# Editing a minibinder against an HTH TetR-type domain-containing protein

The target is an HTH TetR-type domain-containing protein.

Target sequence: MSPKQKRGEATAEQLLDAALRVYAESGEQGLTVAALTRASGVSLGSLYHHFGSVDGLMNALVMRWLERLLGELVKALEHTRTAHTGIRALVGAYLAFAQEHREAARLLHSSYADRQGMADGNRLRDTQEARLSPLAQWAQRHVDSGELAPLPAPLLESLILGPVVAVARRWLSGIDDVDLDEAAVVLPDRIWRSVSAETK

Starting binder: SFFLYLLRFVSSVRSIAESDGDDDVSSLEARAARLADFIARSGLSPDSARYQYGMAVLERLMREIEEERRRER

Computed backbone of the complex, before any changes:
């Protein structure tokens, strides 16, 4: 990698780091060119060249943190052998991520992130491409083994991750009526019962 | 929820970009071709966060291909 490319990547990183700080301090309404250039020390021209716009910068920030969250979830699954232990690992990793990266998690669970996702919400179908996901592949293996109920992938994802997303959103809102350590203990068995092929 | 939908998209892009694990030119080129095809078939707007993310990953792969070609000279 050339020195120019390395400097360009460092500048993009500075902008992304500053964008999270501005969001954390001032929310969506604080996301102005002036605030972002001031916080990053990077010029308007450089912001435009790297990201095209403030929206482009914020889109990249959201996707960067989704990528990091995904990495933690996939890593957590790599050390598990059963669907039940996998669910426990996913819930634990999700809640640990939210606690370790509170401001990024707040952004990811924000109405801003929802609106960015809605722009093309119906364009990608749940098709063969959905099966390329490591999380989808993990779920399919445990359906095939008979551990997980053979539900459509979007329903399995909603049942497995939906409850932890909802708990994280509540905790991140600042209401302070949910203990994430308790949630990490309680949620896995409840989720397991909702998706287990064994019914009682 | 749009959050889980976005997470699934990121997961698919990463799976394609990181398949097979080898970093030689032909492996990187195969991954780049699959990713380009995935983005093209997606129907996503060039202005969308998902399209922009997919293209950024593709561009990173293309830079890696160029670097690996230089090493082989």

Every structure and binding outcome here comes from prediction, not measurement.

## Helix 1 and the end of helix 2

Q: Which way does predicted affinity move with binder edits L4→F, R14→Q, S15→T and S42→Q?

A: Upward. In helix 1, L4 meets only target L161, whereas the larger F4 also reaches E157, G162 and V165, plausibly filling a hydrophobic patch. Q14 trades a salt bridge to target E67 for a hydrogen bond, and T15 leans on target L132 but loses its bond to that backbone. In helix 2, Q42 bonds to the target's R125 backbone. The edits share the credit, and this mutant becomes the parent, the design that subsequent edits build on.

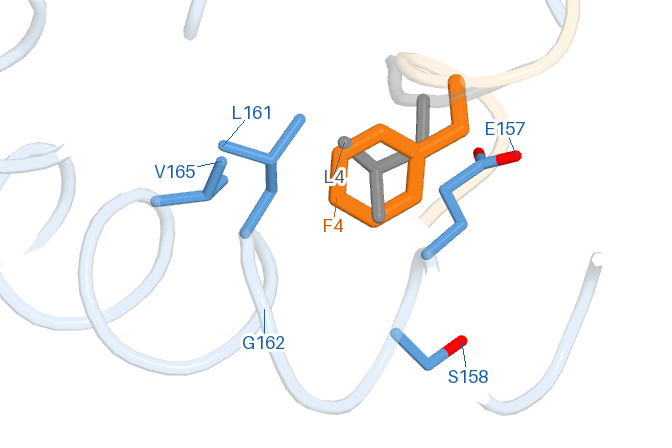
L4→F, with the old side chain gray, the new one orange, and target E157, L161, G162 and V165 blue. In every panel, a dashed line is a polar contact in that particular model; the description keeps to bonds found in a majority of the models.

Q: Suppose we introduce S1→D, F38→Y and Q42→R. What happens to predicted binding?

A: It decreases. D1, at the binder's tip, finds no lasting partner. Y38 hydrogen-bonds to target E129, and R42 swaps its backbone bond for salt bridges to target D126 and E129. Binder R41 loses its own bridge to E129, so the new partners may simply compete. The parent stays.

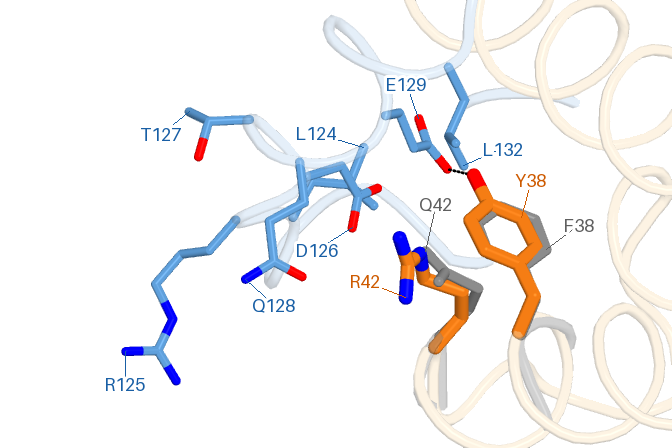
Q42→R and F38→Y near target R125, D126, E129 and L132.

Q: Would ordering F9→H with R41→E give us a better binder?

A: No, a worse one is predicted. Position 9, in helix 1, only grazes the target either way. Reversing the charge at 41 removes the salt bridge to target E129, a possible cost that this pair cannot isolate.

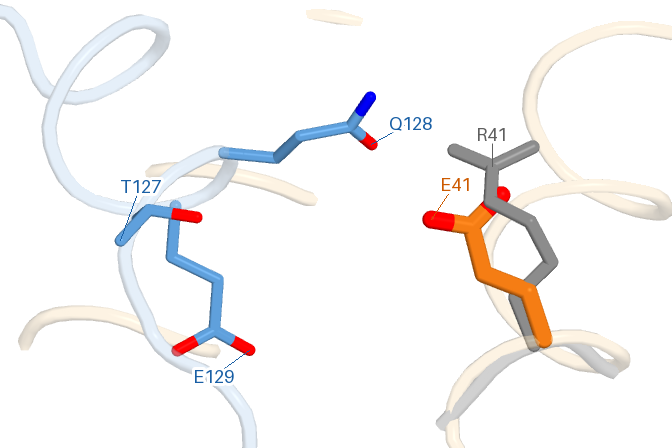
R41→E beside target T127, Q128 and E129.

Q: Tighter or looser modelled binding after F2→N and S12→A, both in helix 1?

A: Neither, really. N2 keeps target M118 but lets go of G117, while A12 only brushes target A130, where serine rested. These small losses barely register, and the parent stays.

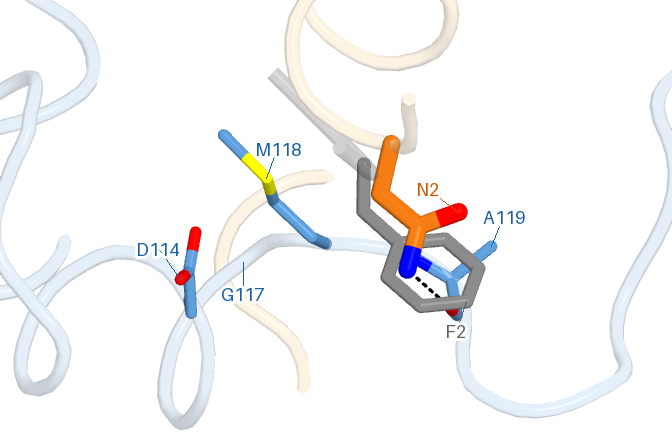
F2→N near target D114, G117 and M118.

## Helix 3 and its neighbors

Q: Where does predicted affinity go with binder edits I16→R, Y53→V and E67→H?

A: Sharply downward, with no reliable placement of the binder. In the parent, I16 rests against target E129, and helix 3's Y53 lies on target M63 while hydrogen-bonding to target E67. Valine has neither that reach nor the hydroxyl, making it a suspect. The binder's own E67 was peripheral.

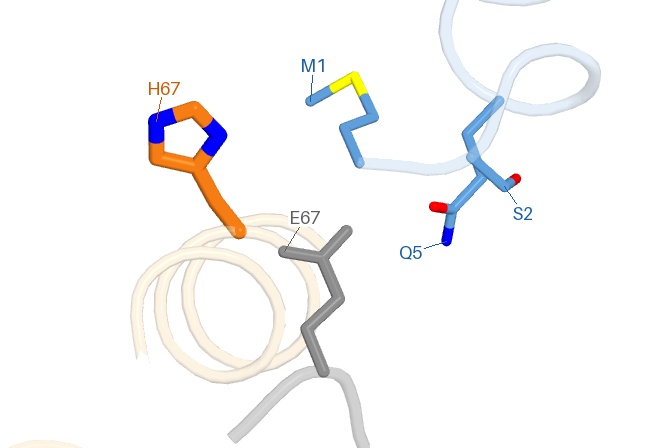
Binder E67→H near target M1, S2 and Q5, with the mutant laid onto the parent's pose.

Q: What happens to predicted binding if we introduce F9→R and R63→H?

A: It falls steeply, again without a trustworthy pose. Binder F9 only skimmed target M63, and binder R63 skimmed target Q5 and E9. Such faint contacts do not explain the drop.

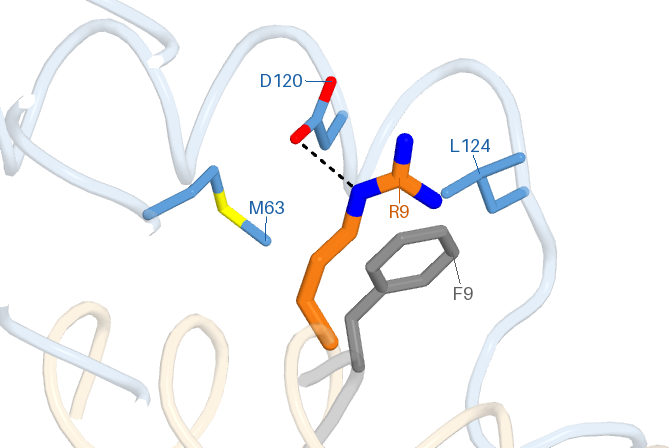
F9→R near target M63, D120 and L124.

Q: Would R50→G with Q52→S, in helix 3, make a better binder?

A: No, a far worse one is predicted. G50 has only a backbone hydrogen bond to target D120 in place of arginine's salt bridge, and the shorter S52 loses glutamine's bond to target N59. Glycine may also loosen the helix.

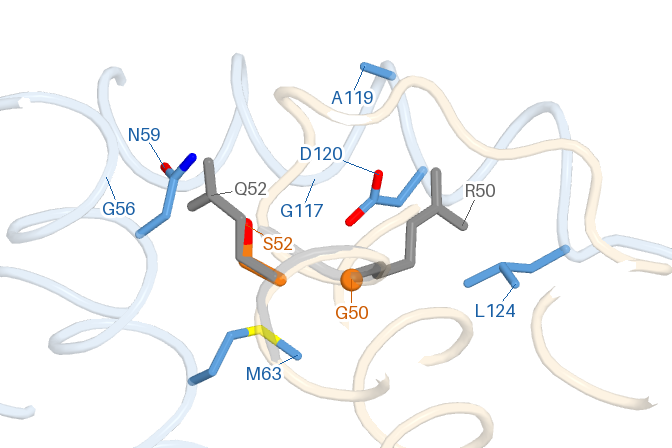
R50→G and Q52→S near target N59, M63 and D120.

## Along helix 1 and the loop after helix 2

Q: Tighter or looser predicted binding after Y5→A, S11→G and R41→E?

A: Tighter. A5 largely gives up target L124, G11 sheds serine's contact with target L70 and bond to S133, and E41 loses the bridge to target E129. Yet binder T15 now bonds to the target's L132 backbone, and binder I16 settles against L132. Smaller side chains may let helix 1 sit better, though no edit is isolated. Evidently R41's bridge is dispensable here. This mutant becomes the parent.

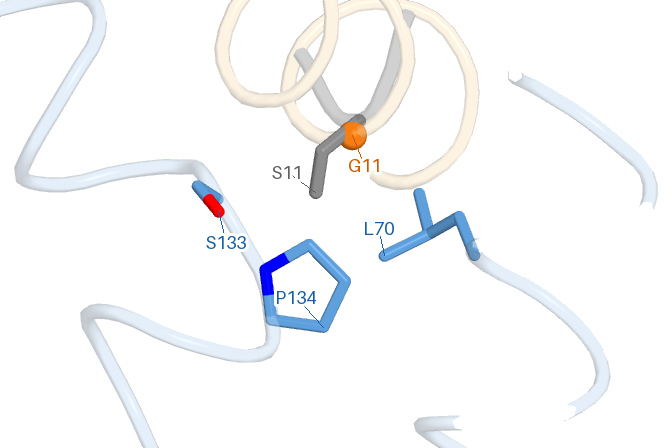
S11→G facing target L70, S133 and P134.

Q: Which way does predicted affinity move with F2→L, L7→I, G43→Q and S48→R?

A: Downward. L2 keeps target G117 and M118, but I7 loses firm contact with target L70, perhaps because it branches closer to the backbone. In the loop, Q43 finds no partner and R48 loses serine's hydrogen bond to target D120. Binder R50's bridge to D120 also disappears.

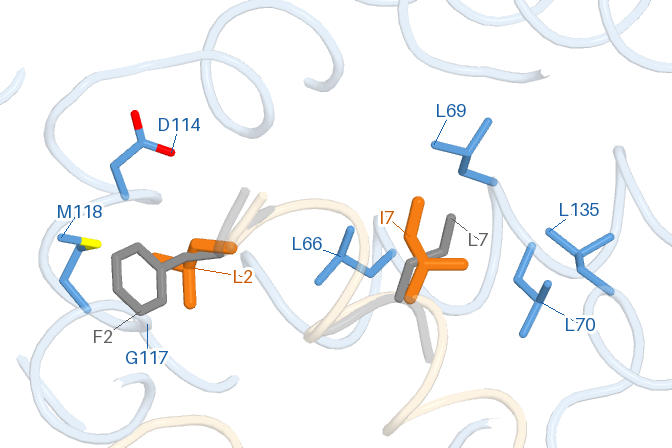
F2→L and L7→I near target L66, L70, G117 and M118.

Q: Suppose we introduce S1→P, F2→L, R8→K and L44→I. How does modelled binding respond?

A: It decreases. Position 1 stays unengaged and L2 keeps phenylalanine's partners. K8 preserves the salt bridge to target E157 but leans on target L124 instead of E129 and E157, while I44 slips off target D120. Poorer fit may matter even when charge is conserved.

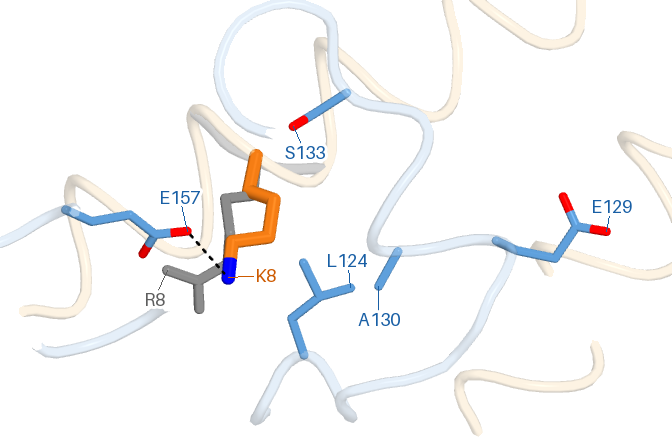
R8→K near target L124, E129 and E157.

Q: Would ordering V10→T, S12→M and L44→N improve on the parent?

A: No, the prediction is a worse binder. T10 keeps target E67 and adds L70, while N44 stays against target D120. M12 spreads over target E129, A130, L132 and S133 but forfeits serine's bond to the E129 backbone. Its bulk may be unwelcome, since alanine seemed tolerable here.

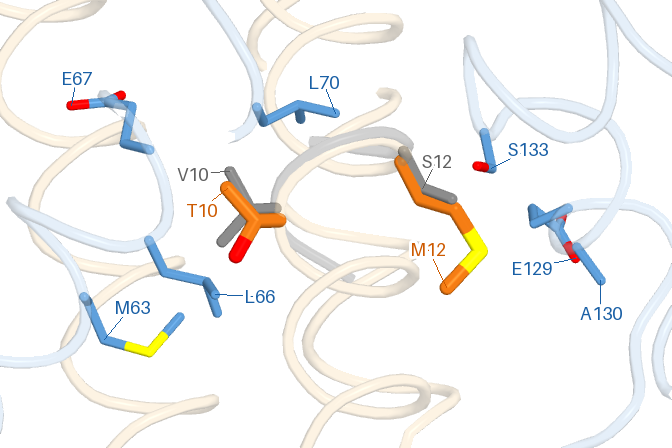
S12→M and V10→T near target E67, L70, E129 and S133.

Q: Tighter or looser predicted binding after V10→Y, F38→M, L44→Q and Q52→L?

A: Much looser, and the binder cannot be placed with confidence. Tyrosine may crowd the spot where V10 meets target E67, and leucine cannot reproduce Q52's bond to target N59. The parent's F38 contacts with target E129 and L132, and L44's with target D120, are also at stake.

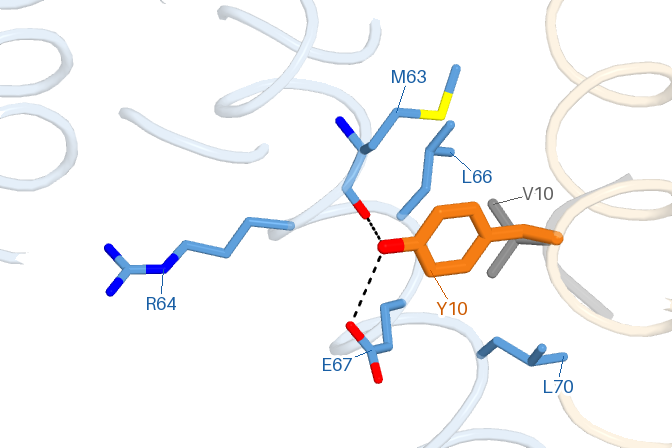
V10→Y near target M63, L66, E67 and L70.

Q: In which direction do L6→V, F9→H, V10→H and E41→P move predicted affinity?

A: Far downward, with no dependable pose. Valine shortens the side chain that met target L66 and G117, and histidine again puts a ring at position 10. F9 and E41 had little contact, but proline could distort helix 2. Any of these could contribute.

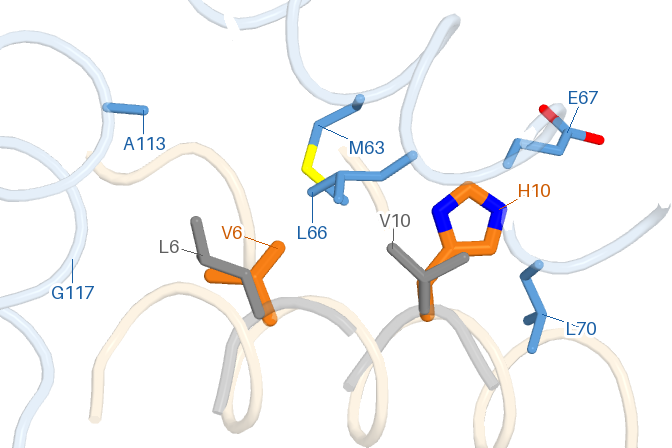
V10→H and L6→V near target L66, E67 and G117.

## The binder's N-terminus and other positions

Q: What happens to predicted binding with S1→D, F2→M, Q14→R and S45→D?

A: It stays about level. D1 gains a salt bridge to target R169 but sits near the like-charged D114. M2 retains target G117 and M118, R14 loses glutamine's bond to target E67, and D45 loses a backbone bond to target D120. Gains and losses may cancel, and the parent stays.

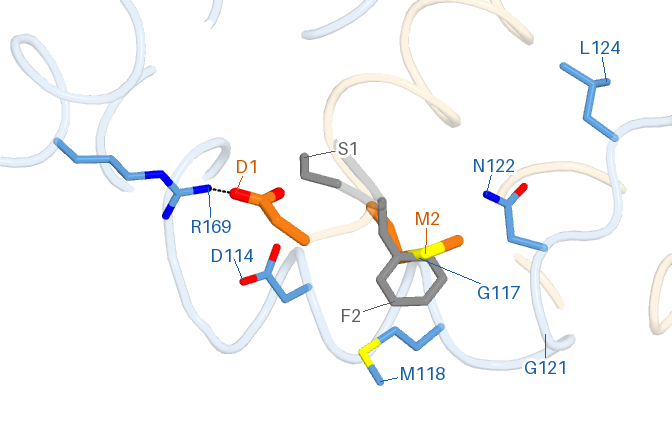
F2→M and S1→D near target D114, G117, M118 and R169.

Q: Would F2→N with M62→R give us a better binder?

A: Yes, a better one is predicted. N2 holds target G117 and M118 and adds a hydrogen bond to the target's D114 backbone. Position 62, in helix 3, has no lasting target contact either way. The bond may help, but F2→N made neither that bond nor a gain alongside S12→A in an earlier parent, and R62 could act indirectly. Both edits are kept.

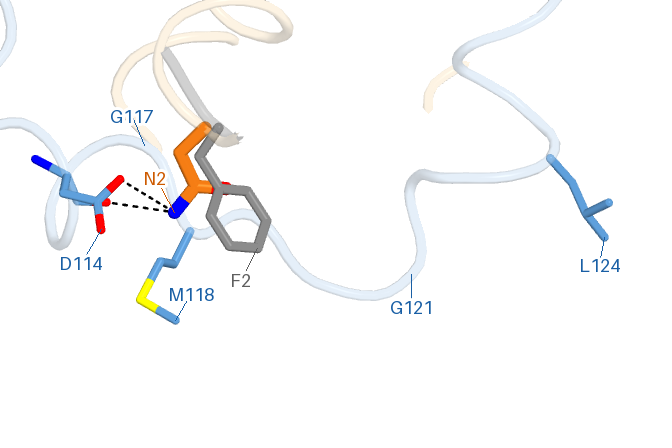
F2→N beside target D114, G117 and M118.

## What the target favors

That mutant is the best overall, predicted to bind far better than the start. It carries F2→N, L4→F, Y5→A, S11→G, R14→Q, S15→T, R41→E, S42→Q and M62→R.

Final binder: SNFFALLRFVGSVQTIAESDGDDDVSSLEARAARLADFIAEQGLSPDSARYQYGMAVLERLRREIEEERRRER

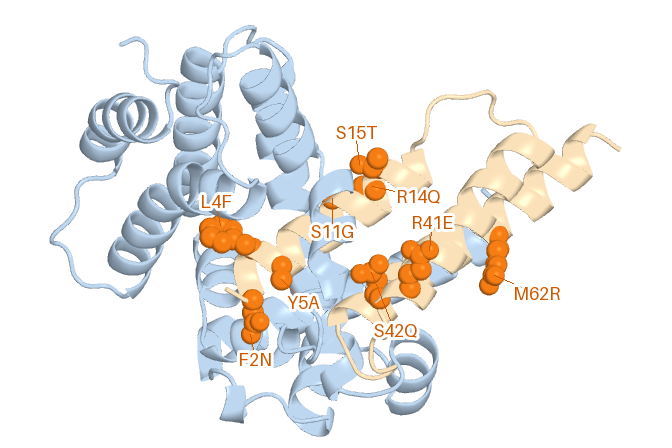
The final complex, with the target pale blue, the binder pale orange and changed side chains as orange spheres.

The predictions favor a hydrophobic face on helix 1: aromatics at binder positions 3 and 4 against target L66, Y94, L161 and V165, and leucines at 6 and 7 against target L66 and L70. Small residues suit 10, 11 and 12. Around this core, they favor binder N2, S12 and T15 bonding to the target's backbone, R8 pairing with target E157, Q14 and Y53 bonding to target E67, and Q52 bonding to target N59.

They disfavor mutants with rings at 10, bulk at 12, proline in helix 2, or replacements for R50, Q52 or Y53, and extra salt bridges bring no reliable gain. Because every edit came with others, these preferences remain inferences.